Target, the peptidase S9 prolyl oligopeptidase catalytic domain-containing protein from Catonella morbi (possibly a single domain of it): MEDVQQGLKLIEDNRIKFGIAKNQLAMLGFSGGGHLAAAGAVYGPRRPDCLLLGYPGIVHSKLRALECSDIIERVDANTPPCFLFSTAEDEVTPPEHVLTFASALAKNGVKMEVHIFTQGAHGLSLGTKLTADMNPEFINERFAQWVPLSLQWLKELWKCSLIS

Starting design, an 87-residue minibinder: MYLVIKIILNDDGEVEDEEAEEVDSAEDAVDIALRWMSEAESEDTSIMILKDPREGLNLLLHNPQDDDDDGSSEPVTKEELVDLLES

The two are predicted to dock like this:
């Protein structure tokens, strides 16, 4: 609770950073950091301009308590564009987190792209040796495609913003 | 520890080049990221700053296309980026 409220307060105190960072800055959140980024996207008047969320914690449950339990209910048309990715095998944040969030985004007309890769443990990050800490379980060539996919998505997204 | 990663895509949208640096502070990470942004000559360059690459909140900087003529846009400052990373 307090960490989420501190994170939300920081987002509110830095409103200009989120609102002005169009075409420059995306928040990239993994797992619990993905929960915090998603919470920042739906709480308060200040919202990030764009989110990339990897295996985020979104859906509250008795088995997995989340600081912000109502993210899904708070999604609206002003929710920023989201790029979402996870794996079907993730046992820490199962793909229902991404799928449920994506459904709410779709209902509200929010721009989004979603990738659920078949295989991979929780915590793959980039899926390459740069973030694997020499553990081959965290190298996954298909999952690592989220990087070029998201960067192409951002390029297209922000090209439209420049025109408007 | 922070991992700063520069990624350049080719015309087909595939990763053409990738460069990484590890540093101990948010200030150093932002210094590297802003230097790489200033050296970038195209919108095909993106920079990630990974504070906690598996479970954390991180930043991605994209090379801006600065064609906005309304004059109200202001670039993200070093202090703003450091504050976000240290939160």
């Amino acid at each position: 609770m307090e960490d989420v409220q501190q994170g939300l307060k920081l987002i509110e105190d830095n409103r200009i950073k989120f609102g002005i960072a169009k075409n420059q800055l995306a928040m990239l959140g993994f797992s619990g950091g993905g929960h915090l980024a998603a919470a920042g996207a739906v709480y308060g008047p200040r919202r990030p301009d764009c989110l990339l969320l990897g295996y985020p914690g979104i859906v509250h449950s008795k088995l997995r308590a989340l600081e912000c339990s109502d993210i899904i209910e708070r999604v609206d048309a002003n929710t920023p564009p989201c790029f979402l990715f996870s794996t079907a095998e993730d046992e820490v944040t199962p793909p229902e987190h991404v799928l449920t969030f994506a459904s709410a985004l779709a209902k509200n007309g929010v721009k989004m792209e979603v990738h659920i890769f078949t295989q991979g443990a929780h915590g793959l990050s980039l899926g390459t040796k740069l973030t694997a800490d020499m553990n081959p379980e965290f190298i996954n060539e298909r999952f690592a495609q989220w990087v070029p996919l998201s960067l192409q998505w951002l390029k297209e997204l922000w090209k439209c913003s420049l025109i408007s | 520890m922070y991992l700063v990663i520069k990624i350049i895509l080719n015309d087909d949208g595939e990763v053409e080049d990738e460069e990484a640096e590890e540093v101990d502070s948010a200030e150093d990470a932002v210094d590297i990221a802003l230097r790489w942004m200033s050296e970038a000559e195209s919108e095909d360059t993106s920079i990630m700053i990974l504070k906690d690459p598996r479970e954390g909140l991180n930043l991605l900087l994209h090379n801006p296309q600065d064609d906005d003529d309304d004059g109200s846009s202001e670039p993200v400052t070093k202090e703003e980026l450091v504050d976000l990373l240290e939160s």

The site centers on the target strand from L25 to F30, which pairs through its backbone with the binder strand spanning positions 57 to 62. Nearby lie a largely hydrophobic target helix carrying W146, V147, L151, L154 and W158, target loops between G123 and F138, and the target segment from R15 to Q24. All structures and effects here come from a computational model and are plausible but untested. Each variant is built on and compared with the incumbent, the best design so far.

## Variant 1

Swapping G to K at position 56 and L to M at position 61 is expected to reduce affinity. K56 keeps the backbone hydrogen bond to target F30, but M61 only grazes target L25, against which the leucine packed, and the pose shifts. The starting design remains the incumbent.

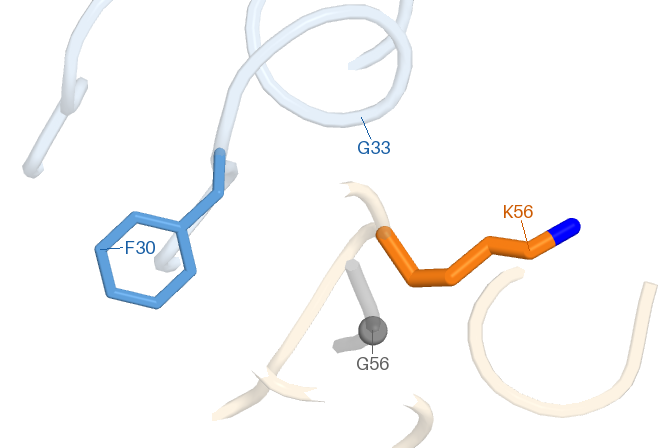
G to K at position 56 near target F30 and G33, with the old side chain gray, the new one orange and target residues blue. These views use one predicted model apiece and draw its polar contacts as dashes; the text follows the consensus of the predictions, so the two can differ.

## Variant 2

With H to A at position 62 and P to I at position 75, predicted binding is stronger. A62 loses contact with target K155 but retains target W158 and the backbone bond to target Q24. I75 brushes target I20 and A21, and binder L61 now packs on that I20. Unlike proline, isoleucine has a backbone NH and suits a strand, which may help, although neither swap is tested alone. This variant becomes the incumbent.

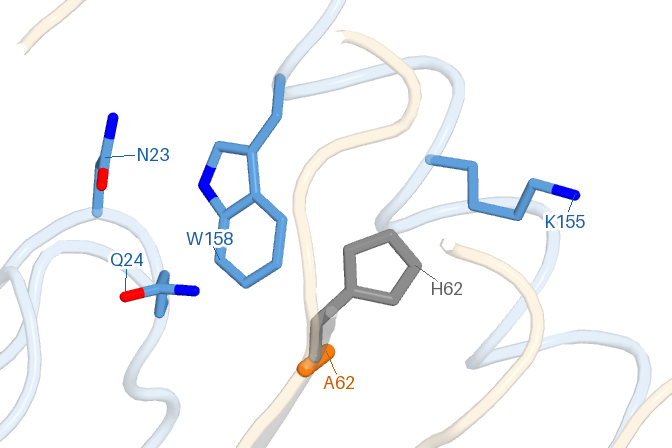
H to A at position 62, with target N23, Q24, K155 and W158.

## Variant 3

A to T at position 62 and S to L at position 73 leave predicted affinity about the same. T62 trades packing on target W158 for closer contact with target Q24, and L73 settles against target A21 and N23. These contacts bring no net benefit, and the incumbent stands.

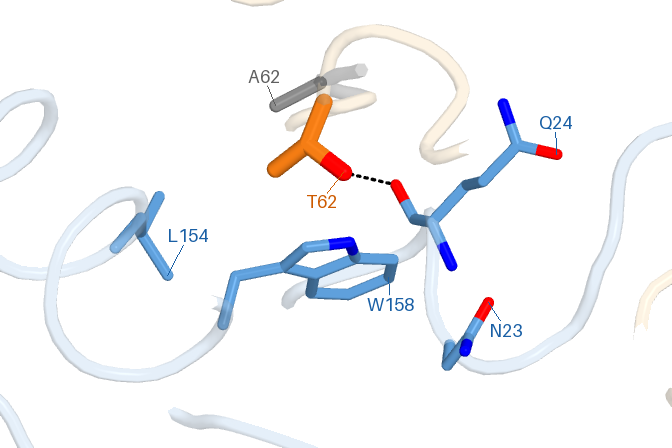
A to T at position 62, with target N23, Q24, L154 and W158.

## Variant 4

R to M at position 54 with L to W at position 60 is predicted to destabilize the complex greatly. Methionine loses the arginine's hydrogen bonds to the backbone of target G123, T131 and A132. W60 reaches more hydrophobic surface, including target L52, W146 and V147, but either fails to compensate or crowds the site. Both swaps are discarded.

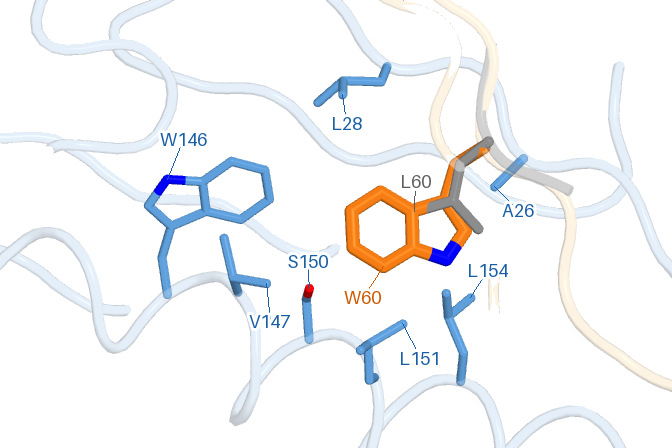
L to W at position 60, among target A26, L28, W146, V147, L151 and L154.

## Variant 5

For L to F at position 34 and D to F at position 66, the predicted effect is neutral. Position 34 moves its packing from target G19 to I20, while F66 loses the aspartate's contact with target L162. Neither ring finds much to cover, and neither is kept.

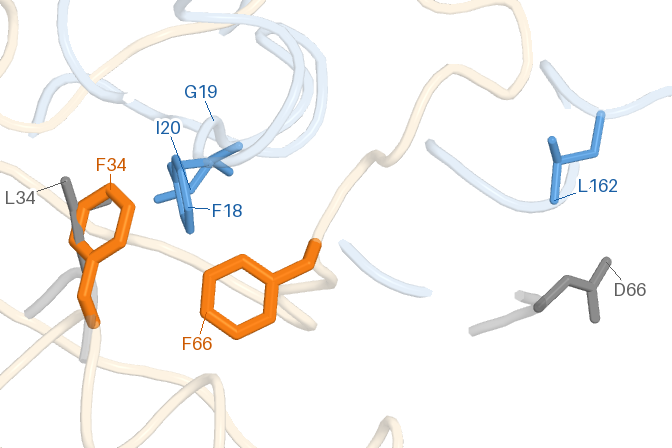
L to F at position 34 and D to F at position 66, with target F18, G19, I20 and L162.

## Variant 6

Predicted binding is weaker after R to S at position 54 and V to A at position 76. Serine keeps the backbone bond to target Y55 but is too short to reach target T131, A132 or F138. A76 loses the valine's packing on target K22 and L25 and its backbone bond to target I20. Either loss could matter, and the incumbent is unchanged.

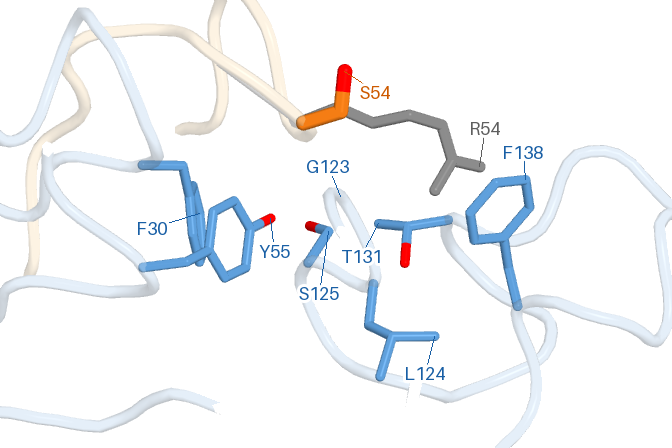
R to S at position 54, with target Y55, G123, T131 and F138.

## Variant 7

M to L at position 37 and Q to H at position 65 have little predicted effect. Position 37 is marginal to the interface with either residue. H65 gives up a hydrogen bond to target K159, suggesting that this peripheral bond contributes little. The incumbent stays.

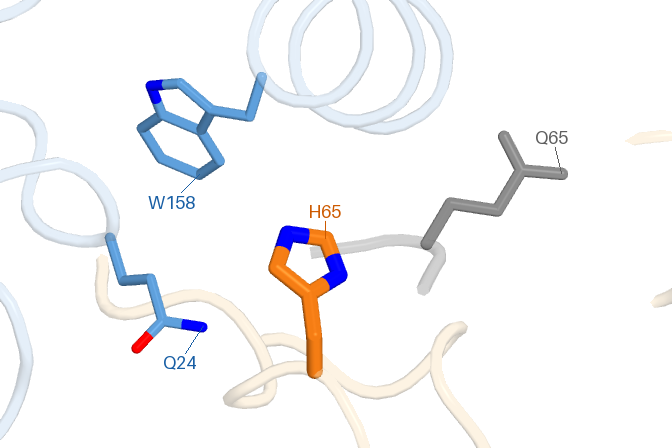
Q to H at position 65 near target Q24 and W158, with the old binder overlaid on the new pose.

## Variant 8

Swapping M to F at position 48 and N to G at position 58 is expected to enhance affinity. F48 still packs on target L28, W146 and V147, and exchanges target L126 for L151. G58 sheds the asparagine's side-chain contacts with target L28 while preserving the backbone pairing. A rigid aromatic ring plausibly suits this hydrophobic patch, perhaps helped by removal of a polar neighbor. Both swaps enter the incumbent.

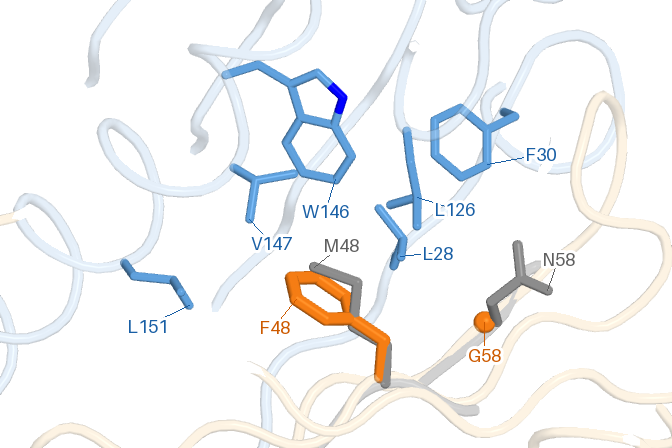
M to F at position 48 and N to G at position 58, with target L28, F30, L126, W146, V147 and L151.

## Variant 9

I to V at position 5 with G to P at position 71 is expected to leave affinity essentially unchanged. The smaller valine still packs on target L126, and position 71 has no persistent target contact in either form. Neither swap is adopted.

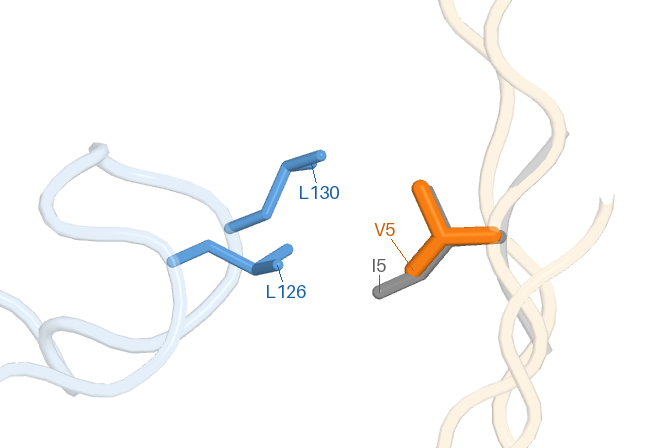
I to V at position 5, beside target L126 and L130.

## Variant 10

After P to I at position 53 and N to P at position 63, predicted binding is comparable. I53 keeps the backbone bond to target S125 and adds packing on target T131, whereas P63 loses contact with target W158. Gain and loss may cancel, and the incumbent holds.

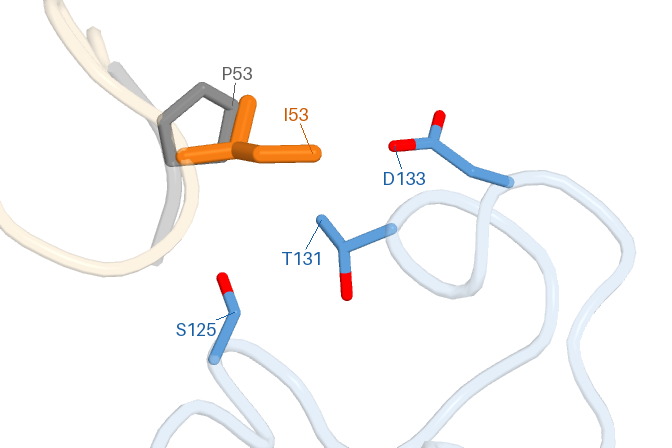
P to I at position 53, with target S125, T131 and D133.

## Variant 11

The predicted effect of L to P at position 50 and L to Y at position 57 is strongly negative. P50 loses the packing on target L126, and proline probably disrupts this binder strand. Y57 exchanges target L36 for M27, bringing a bulkier, more polar group against the target helix. The pair is dropped.

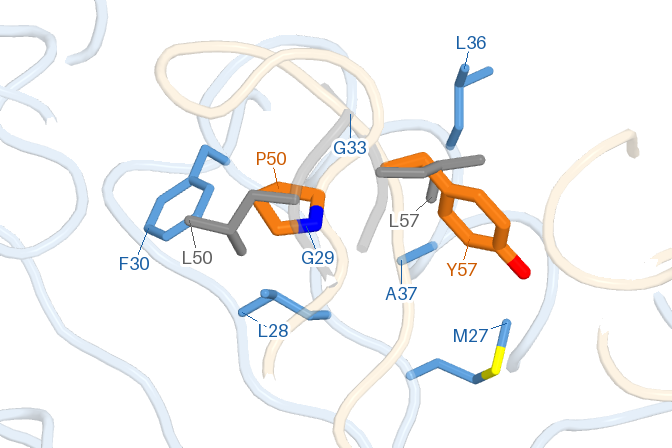
L to P at position 50 and L to Y at position 57, with target M27, L28, F30, G33, L36 and A37.

## Variant 12

L to I at position 34 and E to M at position 74 are predicted to destabilize the complex. I34 packs on target F18 instead of G19. M74 still touches target K22 but loses its backbone bond to it, and the backbone bond from binder K78 to target F18 also disappears. Loosened pairing along this edge may explain the result. The incumbent remains.

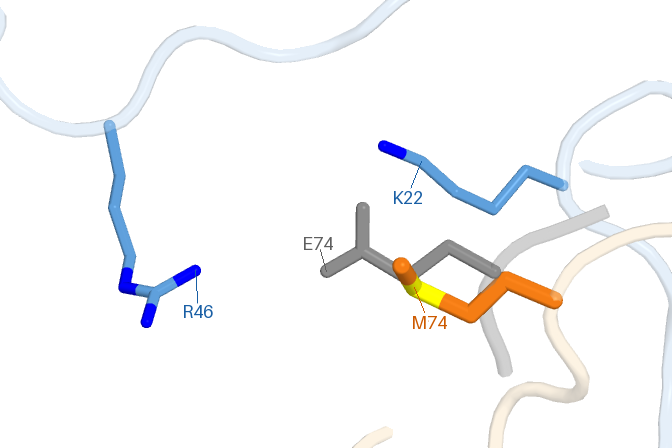
E to M at position 74, with target K22 and R46.

## Variant 13

With G to E at position 58 and P to N at position 64, predicted affinity hardly changes. E58 preserves the backbone bond to target L28 and packs on target L28 and F30, so glycine appears not to be required. N64, like the proline, only skims the target. Neither is carried forward.

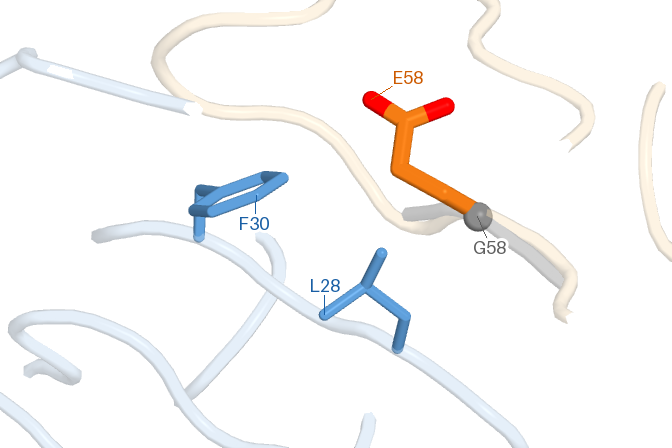
G to E at position 58, beside target L28 and F30.

## Variant 14

R to S at position 54, now with L to A at position 59, is expected to reduce affinity. Serine forfeits the salt bridge to target D133 and the hydrogen bonds to the backbone of target T131 and A132. A59 also loses the packing on target L25, so the arginine's share is uncertain. The incumbent is retained.

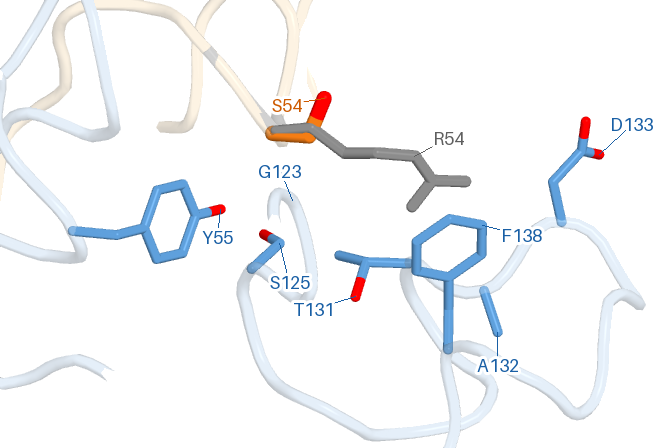
R to S at position 54, with target Y55, T131, A132, D133 and F138.

## Variant 15

L to M at position 59 and L to Y at position 61 make predicted binding much weaker. M59 still packs on target L25, and Y61 keeps target I20 while adding a hydrogen bond to target Q24. Binder L9 loses target P148, but the contacts do not explain so large a decline. Both swaps are set aside.

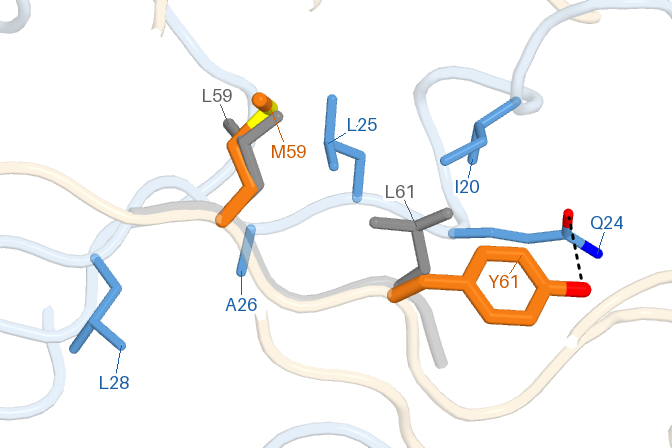
L to M at position 59 and L to Y at position 61, with target I20, Q24, L25, A26 and L28.

## Variant 16

For I to H at position 5 and L to Y at position 60, the predicted effect is negative. H5 adds target L130, and Y60 adds packing on target A26 and W158. However, binder I7 and L9 lose target V147 and P148, suggesting that the larger residues displace neighboring hydrophobic contacts. The incumbent stands.

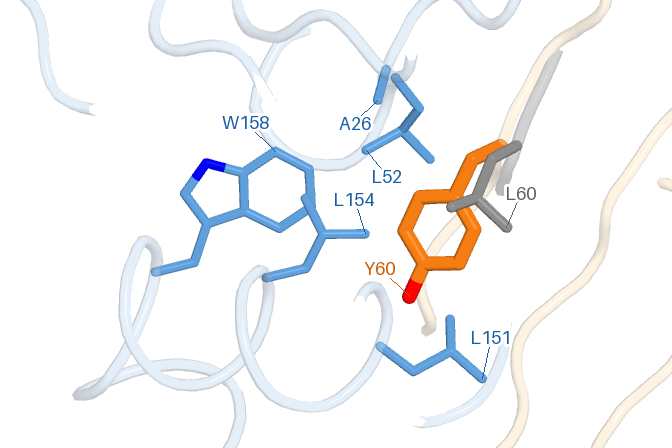
L to Y at position 60, among target A26, L52, L151, L154 and W158.

## Variant 17

E to S at position 74 with I to P at position 75 is predicted to destabilize the complex. S74 no longer bonds to target K22, P75 loses the packing on target R15, I20 and A21, and binder V76 loses its backbone bond to target I20. Restoring proline plausibly helps unzip this short strand. The variant is not kept.

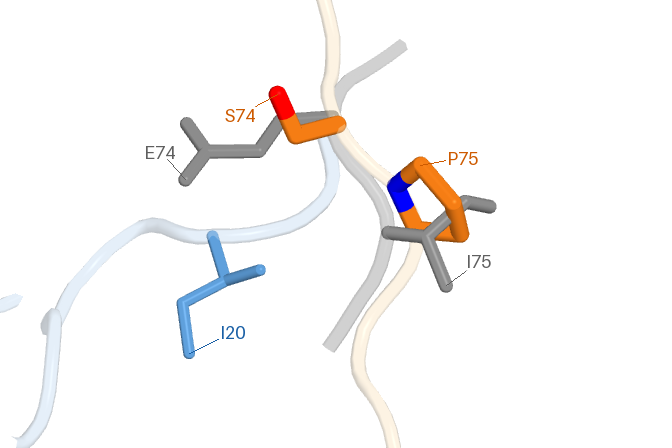
E to S at position 74 and I to P at position 75 near target I20, with the old binder overlaid on the new pose.

## Variant 18

Swapping P to Y at position 53 and L to G at position 61 is expected to reduce affinity sharply. Y53 contacts target S125 and T131, as the tolerated isoleucine did. G61 loses the packing on target I20, and the pose shifts. Removing the leucine is the likelier cause, though tyrosine's bulk may contribute. The incumbent is unchanged.

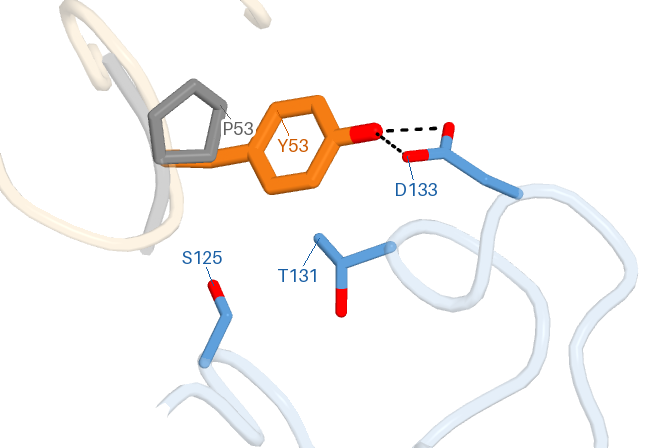
P to Y at position 53, with target S125, T131 and D133.

## Final design

The best design is variant 8, which carries F48, G58, A62 and I75 and has a confidently modelled interface and stronger predicted binding than the start: MYLVIKIILNDDGEVEDEEAEEVDSAEDAVDIALRWMSEAESEDTSIFILKDPREGLGLLLANPQDDDDDGSSEIVTKEELVDLLES

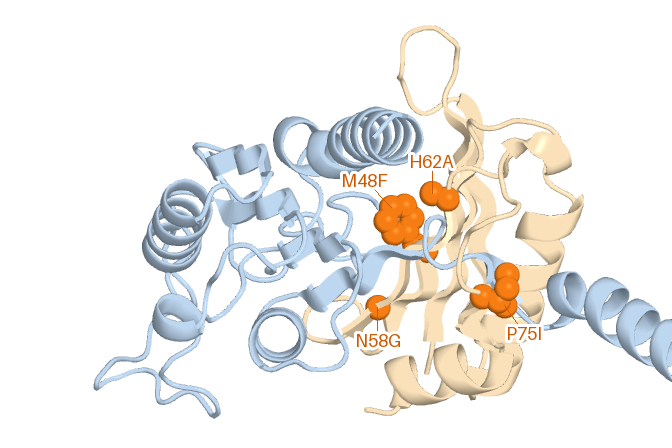
The final complex, with the target pale blue, the binder pale orange and side chains that differ from the start as orange spheres.

The predictions favor a binder that pairs its backbone with the target along two stretches: positions 56 to 62 against target Q24 to F30, and positions 74 to 78 against target F18 to K22. They favor leucines at 57, 59, 60 and 61, phenylalanine at 48 against the hydrophobic helix, and L50 against target L126. E74, I75 and V76 suit the shorter stretch, and a long, positively charged arginine at 54 suits the loop around target D133. Positions 58 and 62 accept some variation, and peripheral changes at 63 to 66 offer no evident gain.

The predictions disfavor replacing R54, introducing aromatics at 57, 60 or 61, trimming side chains at 59, 61 or 76, and placing proline at strand positions 50 or 75. Because every variant pairs two swaps, these preferences remain inferences, best supported at positions 54 and 61, where different replacements repeatedly accompany weaker predicted binding.